# Shaping an antibody against a Burkholderia short-chain dehydrogenase

The target, a short-chain dehydrogenase from Burkholderia or a portion of it: MNDQSPVWFISGASSGLGRALADAVLERGRRAVVTARRPDSLSDLTGRYGERALASPLDVTDPASIASAVEQARSRFGAIDVLVNGAGCGYLAAI

The starting antibody Fv, numbered sequentially along each chain: VH: EVQLLESGGGLVQPGGSLRLSCAASGFTFSDHKMSWVRQAPGKGLELVSDILSKKYFFATYYSDSVKDRFTISRDDSKNTLYLQMNSLRAEDTAVYYCTVDINRTSTYWGQGTLVTVSS VL: DIQLTQSPSSLSASVGDRVTITCRASQSLDESTGNYLHWYQQKPGKAPKLLIYRTSNLQSGVPSRFSGSGSGTDFTLTISSLQPEDFATYYCQHLGSDDVTFGGGTKVEIK

Predicted starting complex, target first:
């Protein structure tokens, strides 16, 4: 595996702009944590892109959920290089 | 053949506790999101709680009406889903169904177990 | 939170009638992989039974007189020629990434 590809963290990845961005990022060979409250909805992304995609549960209104999703990202990929607020809130700025 | 068999329902006083179980067979239990759905007498269907598979970190959801009183859990080694119900109220009276999601659809349902909360 | 409103809440019909039940969502249910709006039939004393999944897909063993359609906020279950065994209550369900909700139900009764 090429560990040098950037790691994206995308909130609100189940639909809309967040999903479109997740698809584009992963198609270009980047690594991504893709999130939803029920991330089993993202199984097509993780199936398609394999180990480059991590589907993590995230409730953007819950600081403990945010901390957990960030820790899962760091545990899987070591770092987060790009944060994207696809859910349309400022909670990612506090990470 | 998929089978879901709920148990643990019964009559309980307000403030009491019950633990529901759902024994599952006929599919790979550990791969699937499991849910509890309830139906009060003469009323519609309401999601109570769901729990995702280990792949999704066993993430849980609780409806607002049961948050902090109910706890969903699963034991993948026993193919069993649980619902611990504490601080029960009259409005928790319902038939409780176990369901399994296949391809993001609540495809199979158990027969239900009746919980009656009455003084 | 997404709310599902079913219409009508009840109806009376005769065997052979065409029956249409609607489910309206408070916001779009569209996802890039489709809509996760499902229809269930429930008879008294029995568990719900899946009829239609993801808007329009007929579950195995369900008669072809049942069909579903819709997108966005408006979804329809149709029974093309009502049979005696179809008198039941019908529910829509949205099984979304961030919300799971049921409609209030539509009771179909014999006229």
């Amino acid at each position: 595996m090429n560990d040098q590809s950037p790691v994206w963290f995308i909130s609100g990845a189940s639909s809309g702009l967040g999903r479109a961005l997740a698809d584009a990022v992963l198609e270009r060979g980047r690594r991504a944590v893709v999130t939803a409250r029920r991330p089993d909805s993202l199984s097509d992304l993780t199936g398609r892109y394999g180990e480059r995609a991590l589907a993590s549960p995230l409730d953007v209104t819950d600081p403990a959920s945010i901390a957990s999703a960030v820790e899962q990202a760091r545990s899987r990929f070591g770092a987060i290089d790009v944060l994207v607020n696809g859910a349309g809130c400022g909670y990612l700025a506090a990470i | 053949e998929v089978q879901l068999l709920e148990s643990g329902g019964g009559l309980v006083q307000p403030g009491g506790s019950l633990r529901l179980s759902c024994a599952a067979s006929g599919f790979t239990f550990s791969d699937h999101k499991m849910s509890w759905v309830r139906q009060a007498p003469g009323k519609g269907l309401e999601l109570v709680s769901d729990i995702l598979s280990k792949k999704y970190f066993f993430a849980t959801y609780y409806s607002d009406s049961v948050k902090d009183r109910f706890t969903i859990s699963r034991d993948d080694s026993k193919n069993t889903l649980y619902l611990q119900m504490n601080s029960l109220r009259a409005e928790d009276t319902a038939v409780y169904y176990c369901t399994v999601d296949i391809n993001r659809t609540s495809t199979y349902w158990g027969q239900g177990t009746l919980v009656t909360v009455s003084s | 939170d997404i709310q599902l409103t079913q219409s009508p809440s009840s109806l009376s019909a005769s065997v052979g009638d065409r029956v249409t039940i609607t489910c309206r969502a408070s916001q779009s249910l569209d996802e890039s992989t489709g809509n996760y709006l499902h229809w269930y039939q429930q008879k008294p004393g029995k568990a719900p039974k899946l009829l239609i999944y993801r808007t329009s897909n007929l579950q195995s063993g369900v008669p072809s007189r049942f069909s579903g359609s819709g997108s966005g906020t408006d979804f329809t279950l149709t029974i093309s020629s009502l049979q005696p065994e179809d008198f039941a209550t019908y529910y829509c369900q949205h099984l979304g990434s961030d919300d799971v909700t049921f409609g209030g139900g539509t009771k179909v009764e014999i006229k």

All structures and binding effects described here are predicted by computation; none has been measured.

## 1. Heavy threonine 105 to glutamate

Heavy Thr105, in CDR-H3, makes no lasting contact with the target. What happens when it becomes glutamate?

The variant ranks far worse than the starting design, and the calculation cannot place it reliably on the target. The contacts do not explain why, but they evidently cannot guarantee that a position is free to change.

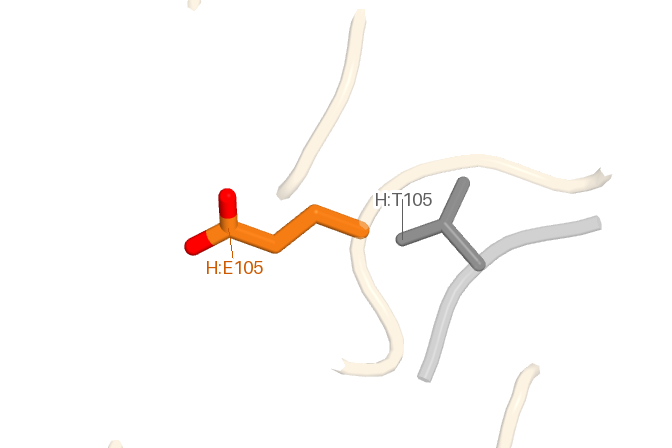
Heavy threonine 105 to glutamate, overlaid on the earlier pose, with the old side chain gray, the new one orange and no target residue (blue in these close-ups) near enough to draw. Dashes in these pictures mark polar contacts in a single prediction; the description keeps to bonds found in a majority of the models.

## 2. Light serine 97 to glutamate

Light Ser97, in CDR-L3, forms a backbone-to-backbone hydrogen bond with target Arg38 and also hydrogen bonds to target Ser41. How does glutamate fare here?

The modelled interaction gets much weaker, and no trustworthy binding arrangement emerges. Where backbones approach this closely, there is probably little room for a long, charged side chain.

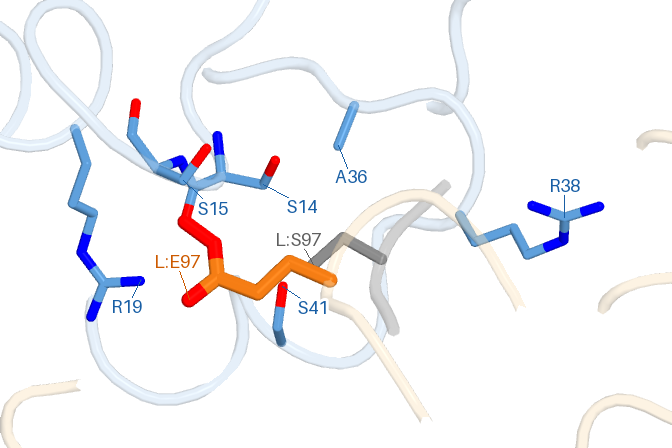
Light serine 97 to glutamate, with target residues including Ser14, Arg38 and Ser41.

## 3. Heavy tyrosine 56 to valine

The ring of heavy Tyr56, in CDR-H2, lies against target Pro39, Asp40 and Ala55. What does valine do in its place?

It is strongly disfavored by the calculation, leaving the antibody's position uncertain. Aromatic rings stack well against proline, and valine is probably too short to cover the same surface.

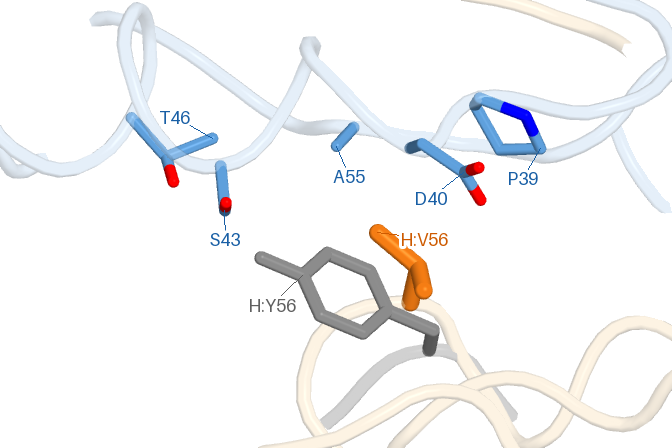
Heavy tyrosine 56 to valine, with target residues including Pro39, Asp40 and Ala55.

## 4. Heavy aspartate 50 to tyrosine

Heavy Asp50, in CDR-H2, forms a salt bridge with target Arg38. Can tyrosine serve as the arginine's partner?

This variant scores far below the starting design and has no dependable pose. An aromatic ring can pair with arginine, but here either the lost charge or the added bulk may be too costly.

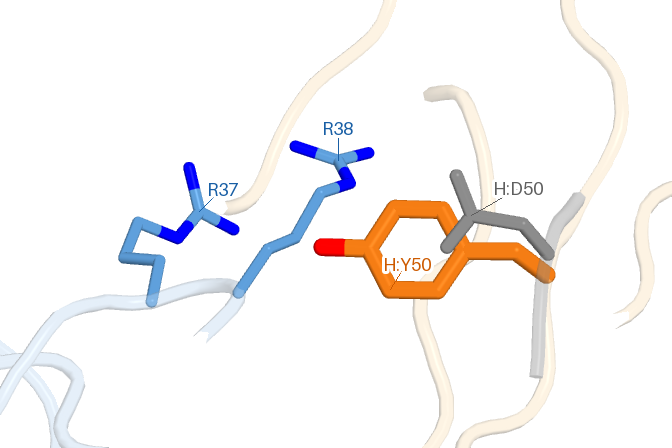
Heavy aspartate 50 to tyrosine, overlaid on the earlier pose beside target Arg37 and Arg38.

## 5. Heavy arginine 104 to phenylalanine

Heavy Arg104, in CDR-H3, rests against target Ser41. How does phenylalanine compare?

It ranks far worse, with no convincing model of the complex. Target Ser41 and its neighbor Asp40 form a polar, acidic patch, which likely suits a flexible, positive hydrogen bond donor better than a nonpolar ring.

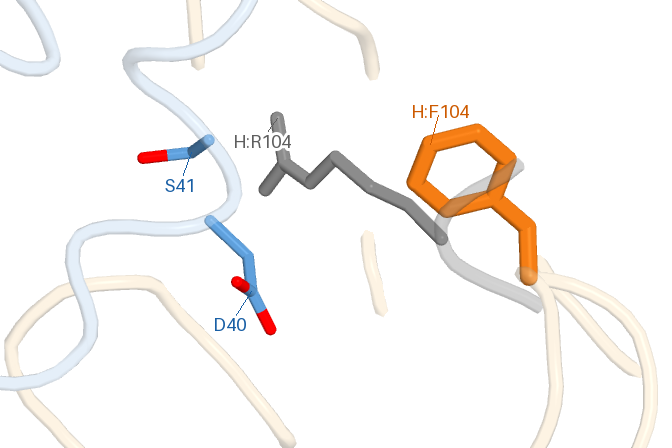
Heavy arginine 104 to phenylalanine, beside target Asp40 and Ser41.

## 6. Heavy aspartate 50 to glycine

What if heavy Asp50, the salt bridge partner of target Arg38, gives way to glycine, which has no side chain?

The predicted interaction again gets much weaker, and the pose is unresolved. Since tyrosine and glycine both fare badly, bulk alone cannot be the explanation. The missing negative charge is the likelier common cause.

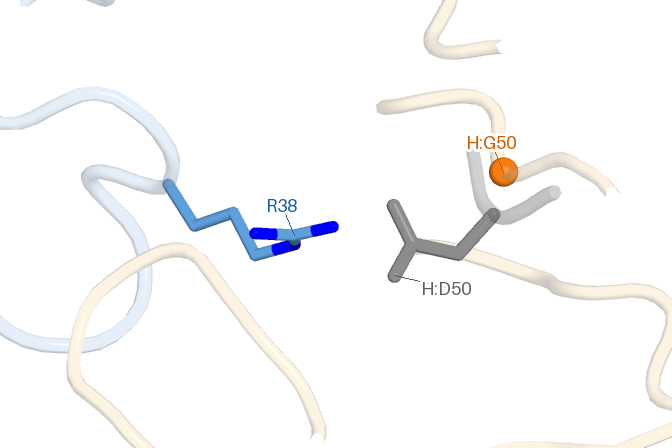
Heavy aspartate 50 to glycine, overlaid on the earlier pose beside target Arg38.

## 7. Heavy aspartate 50 to serine and heavy tyrosine 56 to proline

Heavy Asp50 pairs with target Arg38, while heavy Tyr56 covers target Pro39, Asp40 and Ala55. What follows when they become serine and proline together?

The calculation strongly disfavors the pair and finds no reliable placement. Losing either the charge or the ring could account for this. The starting sequence remains the working design.

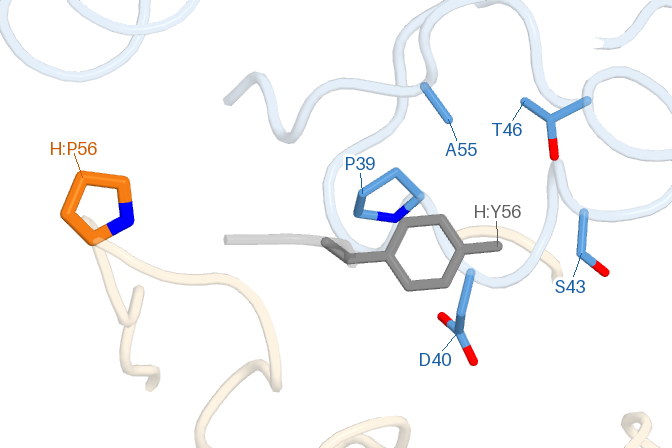
Heavy tyrosine 56 to proline, overlaid on the earlier pose near target Pro39, Asp40 and Ala55.

## 8. Light serine 32 to tyrosine

Light Ser32, in CDR-L1, touches Arg19 on a target helix. What does a tyrosine make of that position?

The variant ranks better and becomes the working design. Light Tyr32 still meets target Arg19, and its ring plausibly offers the long arginine side chain more surface to lie along. Elsewhere, heavy Lys33 comes into contact with target Asp40.

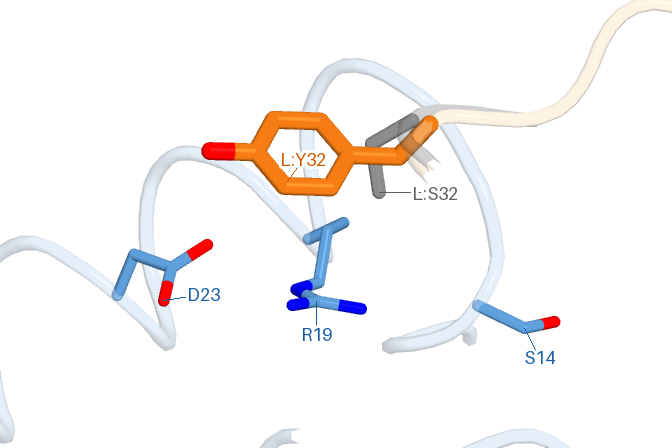
Light serine 32 to tyrosine, with target Ser14, Arg19 and Asp23.

## 9. Heavy lysine 33 to asparagine

Heavy Lys33, in CDR-H1, forms a salt bridge with target Asp40 and sits near the like charge of target Arg38. How does neutral asparagine fare between them?

The modelled interaction gets stronger, and the substitution is kept. Heavy Asn33 hydrogen bonds to target Asp40, probably preserving a useful link while removing repulsion from Arg38.

Heavy Asp101 also gains a salt bridge to target Arg38, and heavy Arg104 reaches target Asp40. Some packing shifts, with heavy Phe57 leaving target Leu54 and heavy Tyr61 leaving target Arg38.

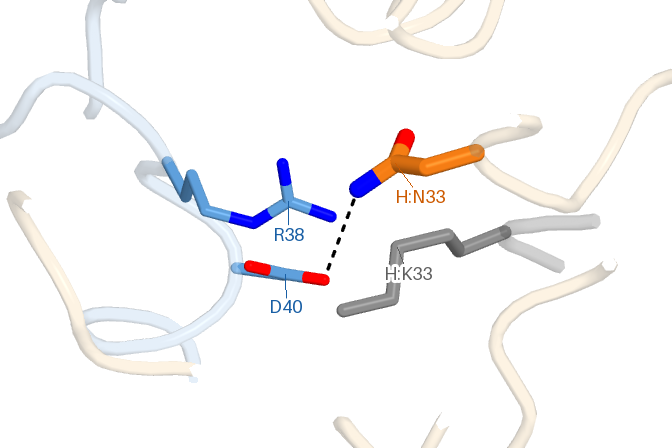
Heavy lysine 33 to asparagine, beside target Arg38 and Asp40.

## 10. Light leucine 95 to arginine

Light Leu95, in CDR-L3, leans against target Arg38. What comes of putting another arginine there?

It scores above the working design and is carried forward. Light Arg95 sits close to target Arg38, a pairing of like charges that does not itself explain the gain.

The pose shifts, however. Heavy Phe57 regains target Leu54 and heavy Tyr61 regains target Arg38, while the heavy Asp101 salt bridge and a backbone hydrogen bond from light Tyr32 to target Ser14 disappear. The benefit may lie in the overall fit.

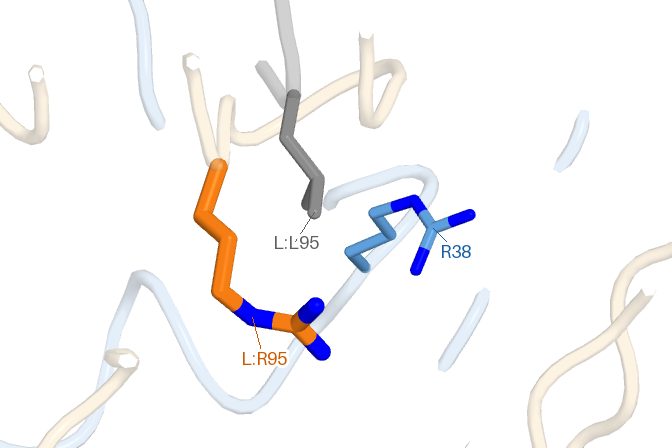
Light leucine 95 to arginine, beside target Arg38.

## 11. Light leucine 29 to valine

Light Leu29, in CDR-L1, has no persistent contact with the target. Does shortening it to valine matter?

The ranking hardly moves, and leucine stays. Valine also makes no lasting contact, so this modest exchange of hydrophobic residues probably leaves the binding surface undisturbed.

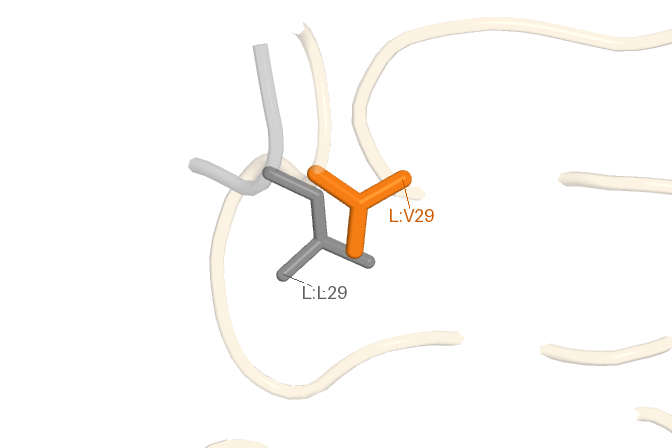
Light leucine 29 to valine, with no target residue near enough to draw.

## 12. Light aspartate 98 to tyrosine

In the working design, light Asp98 of CDR-L3 only grazes target Arg37 and Arg38. How does tyrosine compare?

The two score about level, so aspartate is retained. Light Tyr98 lies against target Arg37 and makes a backbone hydrogen bond to Arg38. These contacts may simply offset the loss of a negative charge near the arginines.

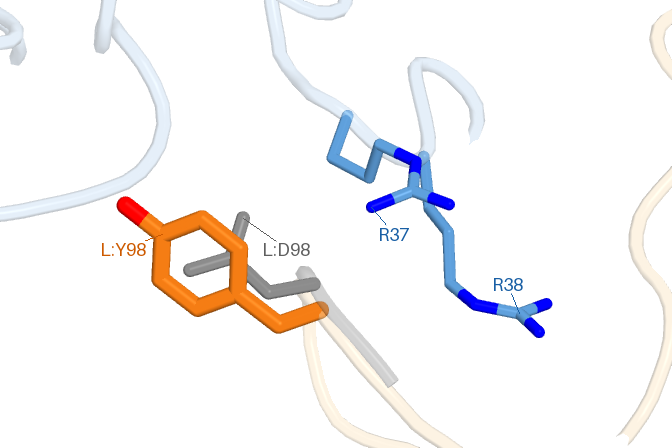
Light aspartate 98 to tyrosine, beside target Arg37 and Arg38.

## 13. Heavy phenylalanine 57 to asparagine

Heavy Phe57, in CDR-H2, covers target Leu54 and Pro57 on a strand and reaches Gln72 on a helix. What happens with a small, polar asparagine?

The variant ranks far worse. Heavy Asn57 hydrogen bonds to target Gln72 but leaves Leu54 and Pro57, and new hydrogen bonds from light Ser97 and Asp98 do not compensate. Burying that nonpolar patch appears to be worth much more.

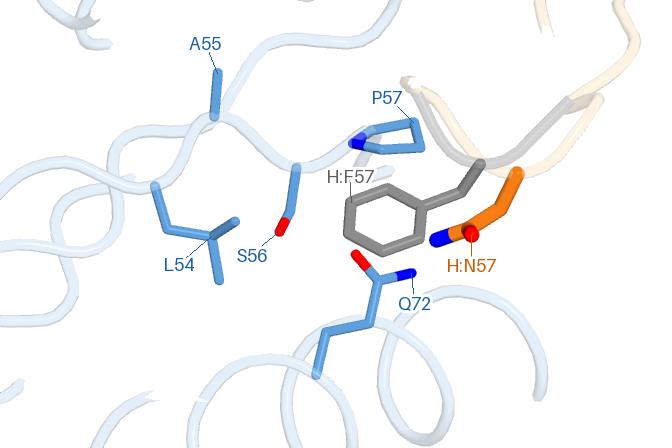
Heavy phenylalanine 57 to asparagine, with target residues including Leu54, Pro57 and Gln72.

## 14. Heavy tyrosine 56 to leucine and heavy phenylalanine 57 to arginine

Heavy Tyr56 spans target Pro39, Asp40 and Ala55, and heavy Phe57 spans target Leu54, Pro57 and Gln72. Can leucine and arginine take over?

The predicted interaction gets much weaker. Heavy Leu56 retains only target Pro39, and heavy Arg57 only target Gln72, while heavy Leu52 slides from target Pro39 to Arg38 and Pro57. The blame cannot be divided, but the result fits a need for broad rings at both positions.

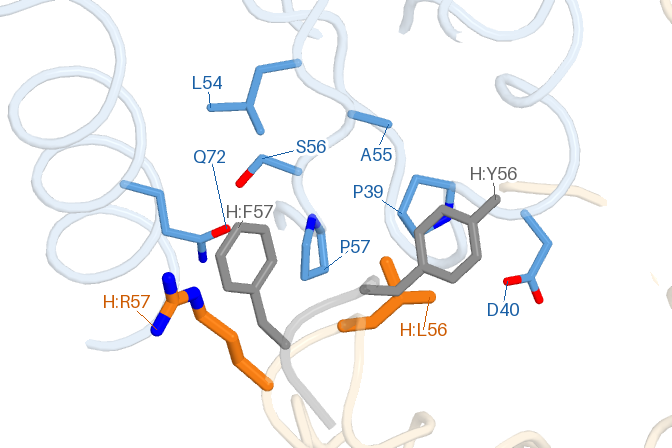
Heavy tyrosine 56 to leucine and phenylalanine 57 to arginine, with target residues including Pro39, Leu54, Pro57 and Gln72.

## 15. Heavy aspartate 50 to leucine and heavy phenylalanine 57 to aspartate

Heavy Asp50 holds target Arg38, and heavy Phe57 contacts target Leu54, Pro57 and Gln72. What if the first turns hydrophobic and the second acidic?

The pair scores far below the working design, without a credible pose. Each substitution mismatches its surroundings, with leucine facing a charge and aspartate a largely nonpolar patch, so either could be responsible.

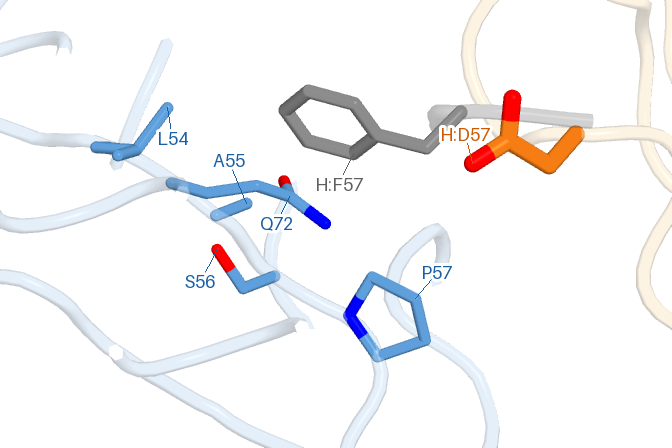
Heavy phenylalanine 57 to aspartate, with target residues including Leu54, Pro57 and Gln72.

## 16. Heavy lysine 55 to isoleucine and light aspartate 30 to asparagine

Heavy Lys55, in CDR-H2, just brushes target Thr46, and light Asp30, in CDR-L1, has no regular contact. What do isoleucine and asparagine do together?

The calculation favors them, and both join the working design. Heavy Ile55 skims target Ala55, while light Asn30 settles against target Ser15. Heavy Arg104 gains a salt bridge to target Asp40 and a hydrogen bond to its backbone, and light Asp98 gains a backbone hydrogen bond to target Arg38, though light Thr33 leaves target Asp44.

The gain may come from these indirect adjustments, and neither substitution can be credited alone.

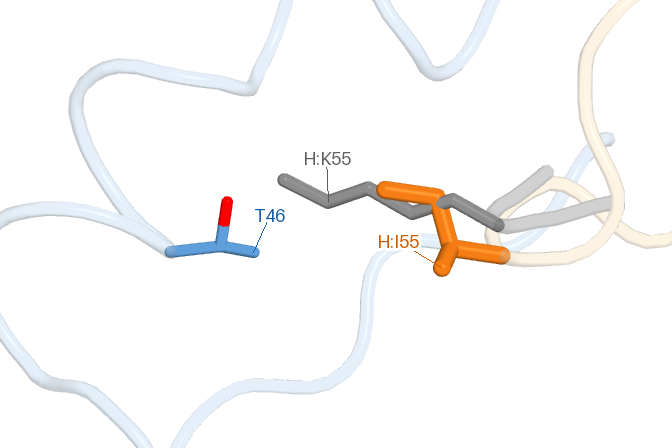
Heavy lysine 55 to isoleucine, near target Thr46.

## 17. Light tyrosine 32 to tryptophan

Light Tyr32 lies along target Arg19. What does the larger ring system of tryptophan change?

The modelled interaction is essentially unchanged, and tyrosine stays. Light Trp32 keeps target Arg19 and also reaches Ser15. Either aromatic residue seems to cover the arginine adequately.

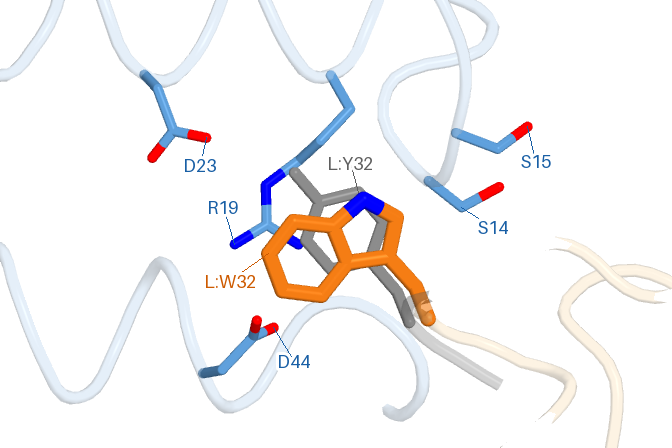
Light tyrosine 32 to tryptophan, with target residues including Ser15 and Arg19.

## 18. Heavy isoleucine 55 to lysine and light serine 97 to alanine

Heavy Ile55 lightly touches target Ala55. Light Ser97 now hydrogen bonds to target Ser14, alongside its backbone bond to Arg38. What follows from restoring the lysine and removing the serine's hydroxyl?

The variant ranks worse and is set aside. Light Ala97 keeps the backbone bond but loses target Ser14, heavy Lys55 again brushes target Thr46, and heavy Arg104 loses its salt bridge to target Asp40. Either substitution may contribute. The setback is milder than with glutamate at light 97, consistent with that site preferring a small residue.

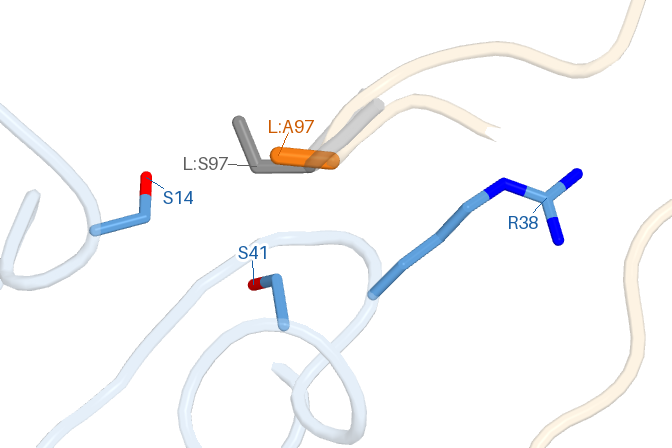
Light serine 97 to alanine, with target Ser14, Arg38 and Ser41.

## What this target asks of a binder

The best design is the one reached in step 16: VH: EVQLLESGGGLVQPGGSLRLSCAASGFTFSDHNMSWVRQAPGKGLELVSDILSKIYFFATYYSDSVKDRFTISRDDSKNTLYLQMNSLRAEDTAVYYCTVDINRTSTYWGQGTLVTVSS VL: DIQLTQSPSSLSASVGDRVTITCRASQSLNEYTGNYLHWYQQKPGKAPKLLIYRTSNLQSGVPSRFSGSGSGTDFTLTISSLQPEDFATYYCQHRGSDDVTFGGGTKVEIK

It carries heavy Asn33 and Ile55 with light Asn30, Tyr32 and Arg95. It ranks far better than the start, and its interface is predicted with confidence.

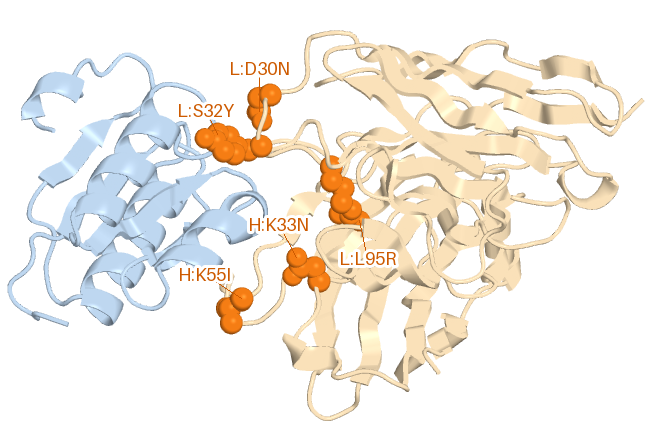
The final complex, with the target pale blue, the antibody pale orange and the side chains that differ from the start as orange spheres.

The predictions favor an interface centered on the target stretch from Arg37 to Ser41. Target Arg38 is best met by an acid at heavy 50 and a small residue, preferably serine, at light 97, with heavy Tyr61 and light Val100 alongside. Target Asp40 suits a neutral hydrogen bond donor at heavy 33 and arginine at heavy 104. Charge alone is an incomplete guide, since light Arg95 is favored beside target Arg38, perhaps through the shifted pose.

Around that center, the calculation prefers aromatic rings: heavy Tyr56 over target Pro39 and Ala55, heavy Phe57 over target Leu54 and Pro57, and tyrosine or tryptophan at light 32 against target Arg19. Heavy Ile55 and light Asn30 are supported as a pair.

The predictions argue against removing the acid at heavy 50, replacing the rings at heavy 56 and 57 with smaller or polar side chains, putting phenylalanine at heavy 104, or introducing glutamate at light 97 or heavy 105.